The binder covers a largely helical surface of a DUF2383 domain-containing protein from Anaerofustis, where methionines, leucines and aromatic rings lie among glutamines and a few charged side chains. The binder itself is a 65-residue minibinder with three helices. All structures and binding outcomes here are computed, and none has been measured.

Target sequence: MDNSIRLLEFIFKNAKMGSETIEDLIDINEDLKFRDELIYEKETYDDFVSKVNKLMKKMGKEAKDLSFFTEMQSYLMIKMETLKDKSSEHIAGMLMQGSTMGIVQITKKLREYKDSDKDVVKLAERLLEIEEKNFYELKKYL

Starting binder sequence: MLTEEERELIREAFEVARDSEKKYGFDDEQSARLQRLLAEFESVIENGEDAMSWFLAVRREEQRR

Structure prediction before any mutation:
């Protein structure tokens, strides 16, 4: 399996997790301005996932969805965190931790798979920019 | 020290897990993996650990494979 497919699978899973995490959080918080930001971020991840899907299909591959165990763990984490605090400050902090991990991991994968096709590298760099922008916007709600 | 809300969350998590095992027909390996996940979650709550940190640590490990 070449590095282009490995990089695509990695960025697909990262963006999909971002979208699903935000989806589970949107209806918990009651601050409408913050919810508008979360909706925008989810739409950005969904659009990105669509682009990755198109490129993977063009390469003759299908993206694998998140596993049951990953989704169950995410469900448990969200339930625990929102039991304690449903505020926009708390949720923004949670999402910023996720974006920080994404920034670090995408950066490492870009170096590991640097010989990937140019279009794949550009998509990974786009996801890095999305995570950086989300971190910056969420910071405003702390 | 667990609050009543924390105890209820643990009970709910085990109920959801049991329902999922039945719905998807888990084999022994899948059931063991689910029980380990629940034990980790219970330990995170009981020890007052950060659930987000736990989640991110597991995600990071899975992405290395």
């Amino acid at each position: 399996m070449d590095n282009s497919i490995r990089l695509l699978e990695f960025i697909f899973k990262n963006a999909k997790m971002g979208s699903e995490t935000i989806e589970d959080l949107i209806d918990i918080n009651e601050d409408l301005k913050f919810r508008d930001e979360l909706i925008y971020e989810k739409e950005t991840y969904d659009d990105f996932v669509s682009k990755v899907n198109k490129l993977m299909k063009k390469m003759g591959k299908e993206a694998k969805d998140l596993s049951f165990f990953t989704e169950m763990q995410s469900y448990l984490m969200i339930k625990m965190e929102t039991l304690k605090d449903k505020s926009s400050e708390h949720i923004a902090g949670m999402l910023m931790q996720g974006s920080t991990m994404g920034i670090v991991q995408i950066t490492k994968k870009l170096r590991e798979y640097k010989d990937s096709d140019k279009d794949v590298v550009k998509l990974a760099e786009r996801l890095l920019e999305i995570e950086e922008k989300n971190f910056y916007e969420l910071k405003k709600y702390l | 020290m667990l609050t009543e809300e924390e105890r209820e969350l643990i009970r709910e998590a085990f109920e959801v897990a049991r329902d999922s095992e039945k719905k998807y027909g888990f084999d022994d390996e899948q059931s063991a993996r689910l029980q380990r996940l629940l034990a980790e979650f219970e330990s995170v709550i009981e020890n007052g650990e950060d659930a987000m940190s736990w989640f991110l640590a597991v995600r990071r490990e899975e992405q290395r494979r």

Edits always refer to the binder. Each trial modifies the incumbent, the best design so far, and is compared with it.

## Trial 1: Positions 52, 54 and 62

How do p.Met52Gln, p.Trp54Ser and p.Glu62Asn fare together in helix 3?

Prediction: The variant ranks far worse, with no reliable placement on the target. In the incumbent, Met52 rests against target Met77 and Gln97, Trp54 against target Gln73 and Leu76, and Glu62 hydrogen-bonds to target Thr70. Losing two large hydrophobic side chains is a plausible cause, though no single edit can be blamed.

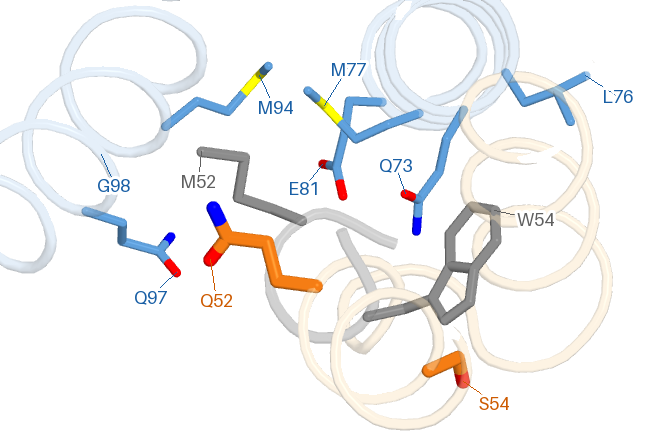
Edits p.Met52Gln and p.Trp54Ser overlaid on the earlier pose near target Gln73, Leu76, Met77 and Gln97, with old side chains gray, new ones orange and target residues blue. These views use one predicted model apiece and draw its polar contacts as dashes; a bond that most other predictions lack is treated as absent in the text.

## Trial 2: Position 37

What does p.Leu37Ile do in helix 2?

Prediction: It ranks far worse, and the binder's position becomes uncertain. Leu37 fits against target Met72, Gln73 and Leu76. Isoleucine is equally large but branches nearer the backbone, which suggests that shape matters here as well as hydrophobicity.

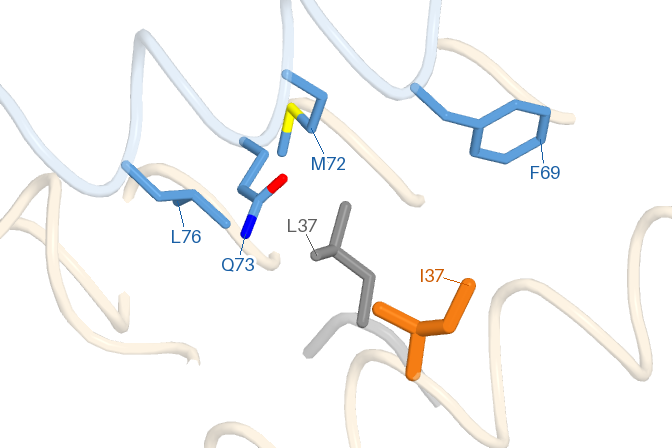
Edit p.Leu37Ile overlaid on the earlier pose beside target Met72, Gln73 and Leu76.

## Trial 3: Position 51

What follows from p.Ala51Glu at the start of helix 3?

Prediction: The design ranks far worse and yields no dependable complex. Ala51 nestles against target Met77, Met80 and Glu81, its backbone hydrogen-bonded to the last. Glutamate probably crowds the methionines and brings like charges together.

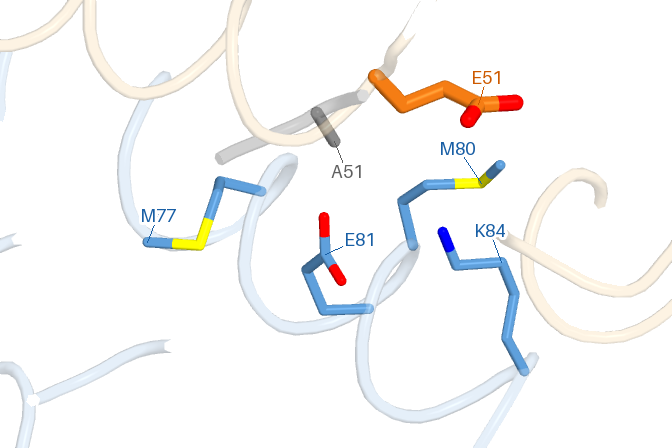
Edit p.Ala51Glu overlaid on the earlier pose near target Met77, Met80 and Glu81.

## Trial 4: Position 56

How does p.Leu56Met in helix 3 compare?

Prediction: It ranks about the same, so the incumbent stays. Methionine keeps leucine's contact with target Met101 and also reaches target Gln97. Elsewhere, contacts shift both ways: binder Met52 picks up target Met94, for instance, while binder Leu37 loses target Leu76.

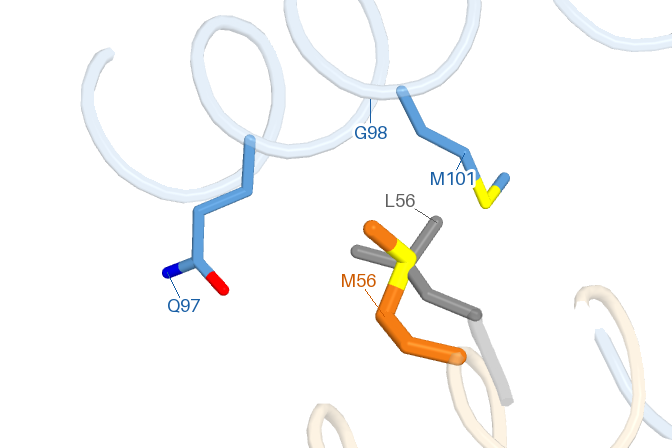
Edit p.Leu56Met with target Gln97, Gly98 and Met101.

## Trial 5: Position 13

What is the effect of p.Ala13Lys in helix 1?

Prediction: This variant ranks far worse and cannot be placed with confidence. Ala13 only grazes target Met72 and Leu76. A long, charged lysine may find neither room nor a polar partner beside these hydrophobic residues.

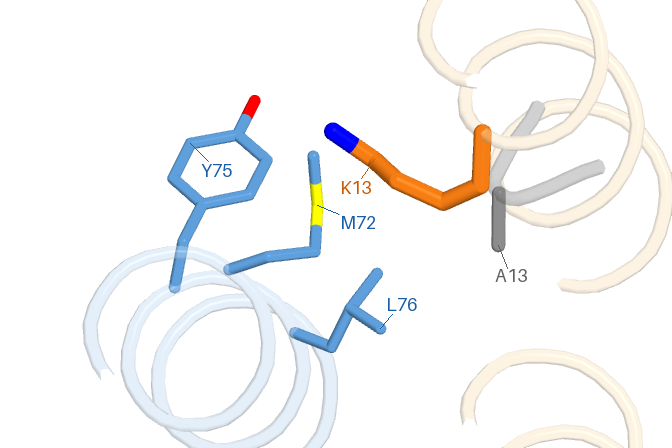
Edit p.Ala13Lys with target Met72, Tyr75 and Leu76.

## Trial 6: Position 51

What follows from p.Ala51Pro at the start of helix 3?

Prediction: The design ranks better and becomes the incumbent. Proline keeps alanine's packing against target Met77, Met80 and Glu81 but, lacking an amide hydrogen, gives up the backbone hydrogen bond. Binder Met52 also gains target Met94. Proline often suits a helix's first turn, and its compact, uncharged ring may fit where glutamate does not.

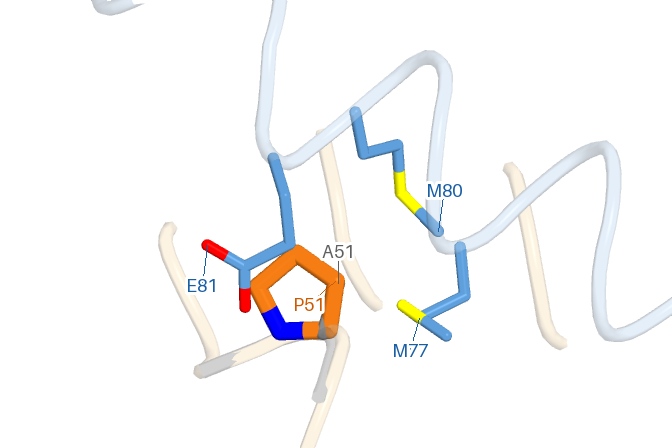
Edit p.Ala51Pro with target Met77, Met80 and Glu81.

## Trial 7: Positions 5, 6 and 63

What happens with p.Glu5Leu and p.Glu6Tyr in helix 1, plus p.Gln63His in helix 3?

Prediction: Together they rank worse. Position 5 still touches target Leu83, Tyr6 leans on that leucine more than Glu6 does, and position 63 stays against target Phe10. The contacts do not explain the drop, though removing two negative charges near target Lys84 might contribute.

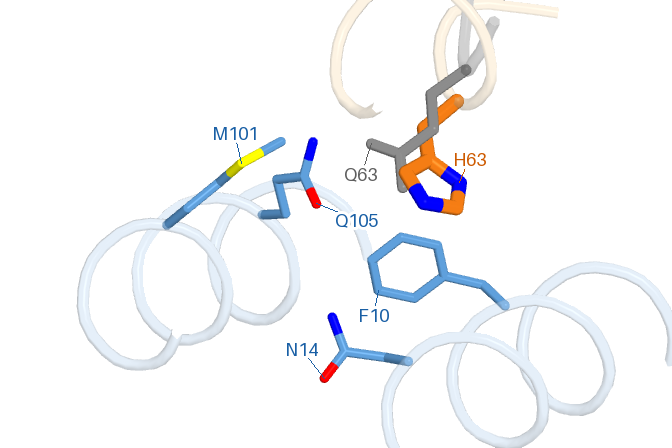
Edit p.Gln63His with target Phe10, Asn14, Met101 and Gln105.

## Trial 8: Position 20

How does the design respond to p.Ser20Pro in helix 1?

Prediction: It ranks far worse, with no trustworthy arrangement of the two chains. Ser20 lies against target Phe68. Unlike position 51, this site is well past its helix's first turn, so proline probably disrupts the backbone hydrogen bonding.

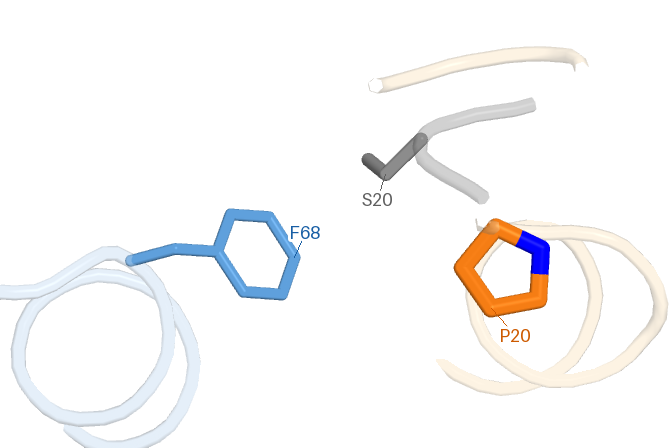
Edit p.Ser20Pro overlaid on the earlier pose beside target Phe68.

## Trial 9: Positions 33, 46 and 58

What happens with p.Arg33Gln and p.Glu46Arg in helix 2, plus p.Val58Ser in helix 3?

Prediction: The combination ranks better, and all three edits carry forward. Gln33 keeps arginine's contact with target Phe69, while position 46 has no lasting target contact either way. Ser58 hydrogen-bonds to target Gln73, which valine only rests against, and binder Arg59 gains a hydrogen bond to the same residue. Pairing that glutamine with polar partners may explain the gain, but the edits are not tested separately.

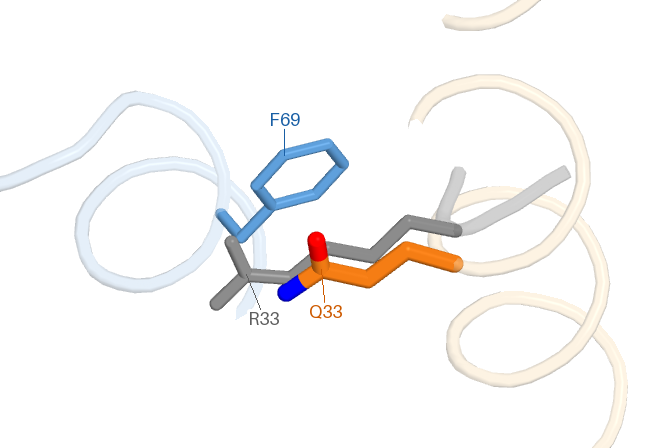
Edit p.Arg33Gln beside target Phe69.

## Trial 10: Position 37

Where does p.Leu37Asn in helix 2 leave the design?

Prediction: It ranks far worse. Leucine presses against target Met72 and Gln73, whereas asparagine merely brushes target Phe69 and Gln73. Among other shifts, binder Val16 loses target Met72 and binder Trp54 loses target Leu76. A short polar amide appears unable to fill leucine's space.

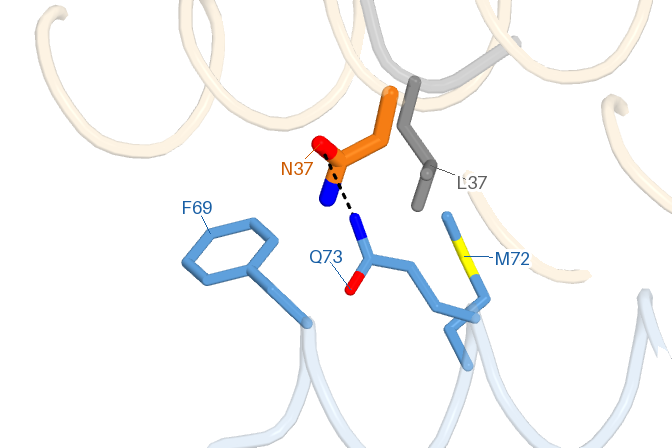
Edit p.Leu37Asn with target Phe69, Met72 and Gln73.

## Trial 11: Position 56

What does p.Leu56Asp do in helix 3?

Prediction: The ranking is essentially unchanged, and leucine stays. Of leucine's two target partners, Gln97 and Met101, aspartate retains only Met101. Since both methionine and aspartate are tolerated, this position probably lies at a forgiving edge of the interface.

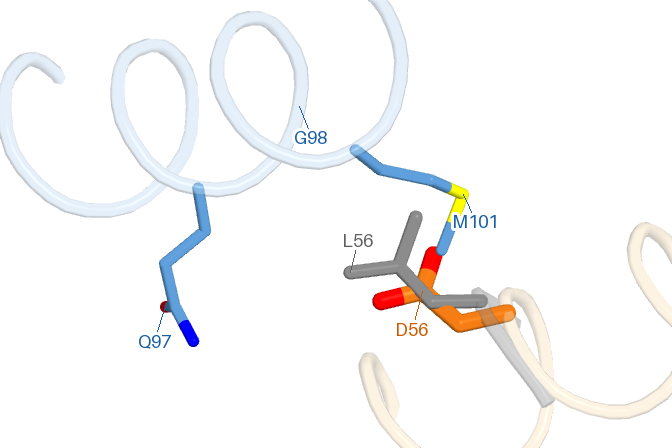
Edit p.Leu56Asp with target Gln97, Gly98 and Met101.

## Trial 12: Positions 12, 26 and 37

How do p.Glu12Gln in helix 1, p.Phe26Leu in the following loop and p.Leu37Ala in helix 2 fare?

Prediction: They rank far worse. Position 12 has no steady partner before or after. Position 26 keeps target Phe68 but loses Phe69, and position 37 trades target Met72 and Gln73 for Phe69. The earlier single edits make the loss of Leu37 a likely cause, although the loop edit may add to it.

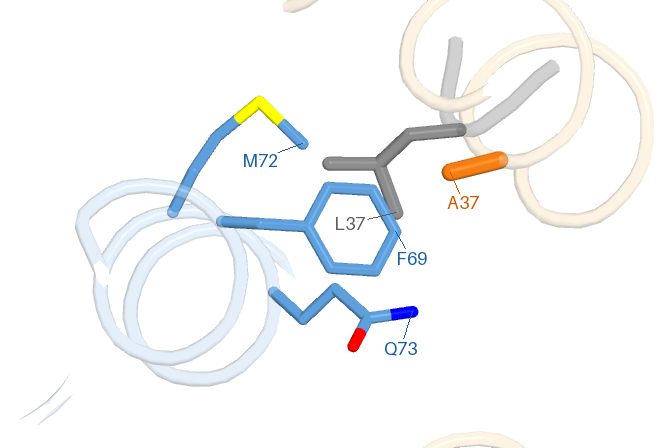
Edit p.Leu37Ala with target Phe69, Met72 and Gln73.

## Trial 13: Position 62

What comes of p.Glu62Ile late in helix 3?

Prediction: It ranks about level with the incumbent and is not kept. Glu62 by now only skims target Thr70, and isoleucine makes no consistent contact, so little seems at stake. The salt bridge from binder Glu6 to target Lys84 also disappears without evident cost.

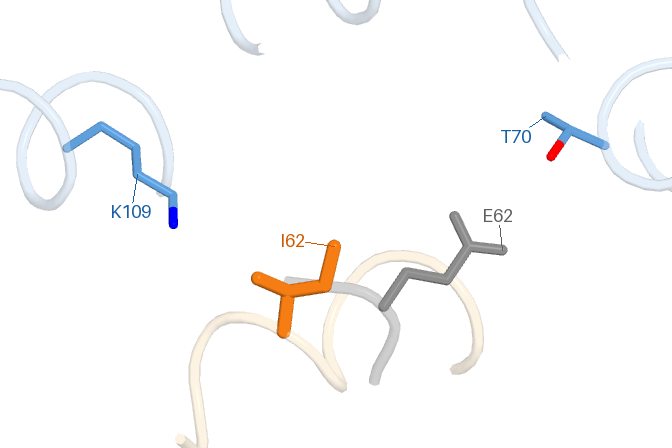
Edit p.Glu62Ile with target Thr70 and Lys109.

## Trial 14: Position 45

How does p.Ile45Tyr in helix 2 compare?

Prediction: The tyrosine variant ranks worse. Both side chains meet target Met80, so the contacts offer no clear explanation. A larger ring tipped with a hydroxyl may fit that methionine less comfortably than isoleucine does.

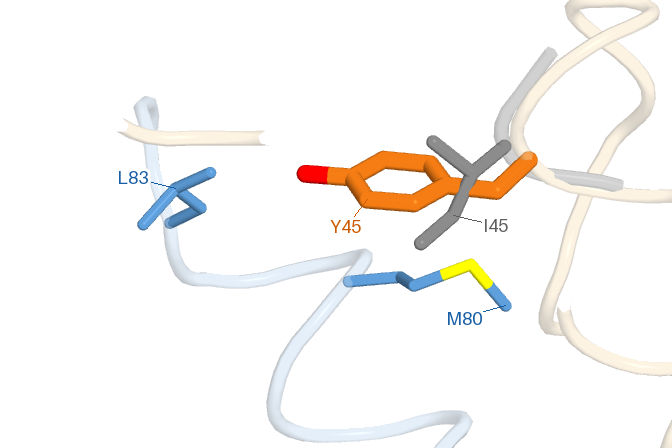
Edit p.Ile45Tyr with target Met80 and Leu83.

## Trial 15: Position 17

What is the effect of p.Ala17Gln in helix 1?

Prediction: The design ranks worse. Binder Ala17 lightly touches target Met72, while glutamine finds no stable partner. New contacts elsewhere, with target Phe68, Phe69 and Lys109, leave the decline unexplained, though a small residue may let the binder's helices pack more easily.

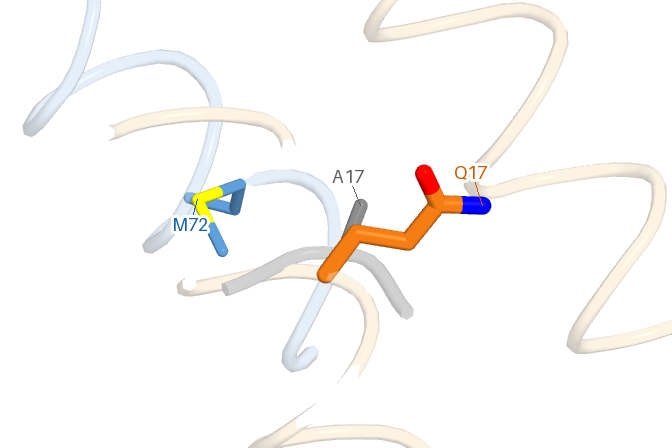
Edit p.Ala17Gln beside target Met72.

## Trial 16: Position 60

Where does p.Arg60Glu in helix 3 leave the design?

Prediction: It ranks better and takes over as the incumbent. Either side chain lies against target Met101. Binder Gln30 gains target Phe69, and binder Gln63 loses target Gln105. These shifts do not clearly explain the improvement, but the charge reversal might ease repulsion among nearby binder arginines.

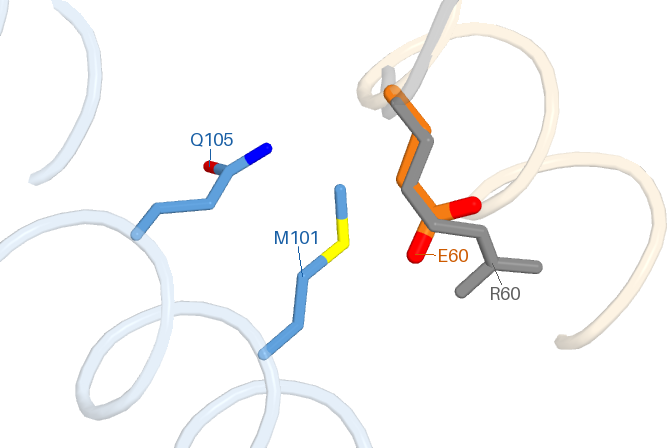
Edit p.Arg60Glu with target Met101 and Gln105.

## Trial 17: Positions 5, 30 and 52

What happens with p.Glu5Asp, p.Gln30Arg and p.Met52Arg, one in each helix?

Prediction: The set ranks worse. Positions 5 and 30 keep target Leu83 and Phe69, respectively. Arg52 touches target Met94 and hydrogen-bonds to target Gln97, but lacks methionine's packing on target Met77 and its backbone bond to target Glu81. Binder Arg59 also loses its bond to target Gln73. Position 52 is a reasonable suspect, though it is never edited alone.

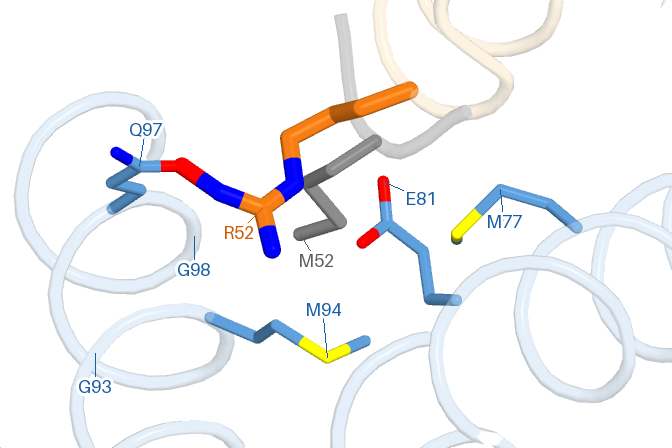
Edit p.Met52Arg with target Met77, Glu81, Met94 and Gln97.

## Trial 18: Position 41

How does the design respond to p.Phe41Val in helix 2?

Prediction: It ranks far worse. Valine still reaches phenylalanine's target partners, Leu76 and Met80, but probably fills much less of the space between them. The surrounding contacts rearrange, with binder Trp54 losing target Leu76 and binder Val16 losing target Met72.

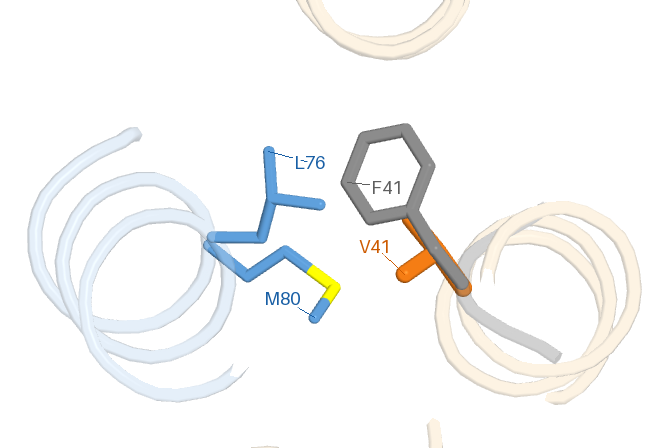
Edit p.Phe41Val with target Leu76 and Met80.

## Trial 19: Position 54

What comes of p.Trp54Glu in helix 3?

Prediction: The variant ranks far worse, and no convincing complex emerges. Trp54 spans target Gln73, Leu76 and Met80. Glutamate likely removes that broad cover while putting a charge against a mostly nonpolar patch.

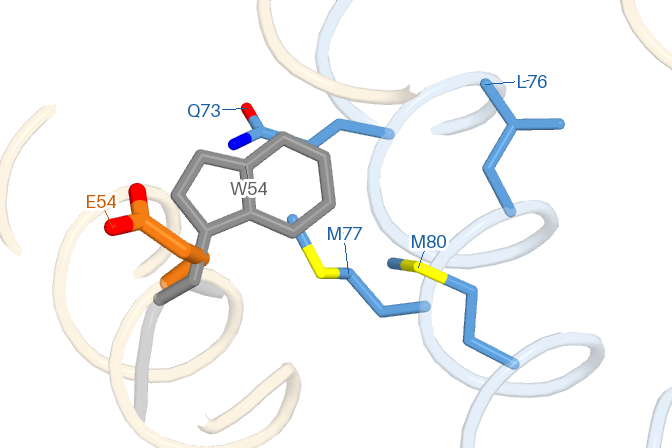
Edit p.Trp54Glu with target Gln73, Leu76, Met77 and Met80.

## The resulting design

The overall best is the incumbent from trial 16, which carries p.Arg33Gln, p.Glu46Arg, p.Ala51Pro, p.Val58Ser and p.Arg60Glu. It ranks far better than the start, and its interface is predicted with confidence.

Final binder sequence: MLTEEERELIREAFEVARDSEKKYGFDDEQSAQLQRLLAEFESVIRNGEDPMSWFLASREEEQRR

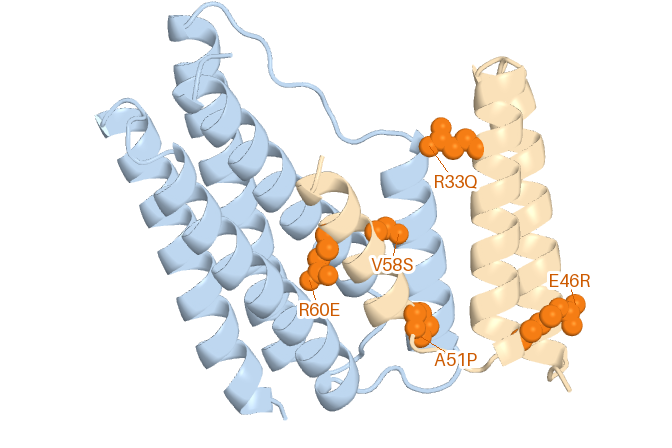
The whole final complex, with the target pale blue, the binder pale orange and side chains that differ from the start as orange spheres.

## What this target wants from a binder

The predictions favor closely fitted hydrophobic side chains over target Met72, Leu76, Met77 and Met80. On the binder, that means leucine at 37, phenylalanine at 41 and tryptophan at 54, with isoleucine preferred to tyrosine at 45 and proline opening helix 3 at 51. Binder Met52 and Phe55 cover target Met77, and binder Phe26 meets target Phe68 and Phe69, although their individual contributions are untested.

Around this core, the favored design offers hydrogen bonds to target Gln73 from Ser58 and Arg59, an arrangement that arrives with a group of three edits. Glutamate is preferred to arginine at binder position 60, while positions 56 and 62 tolerate the replacements tried.

The predictions argue against reshaping or shrinking the binder's core side chains, placing glutamate at 51 or 54, putting long polar residues in place of the alanines at 13 and 17, and introducing proline within helix 1 at 20.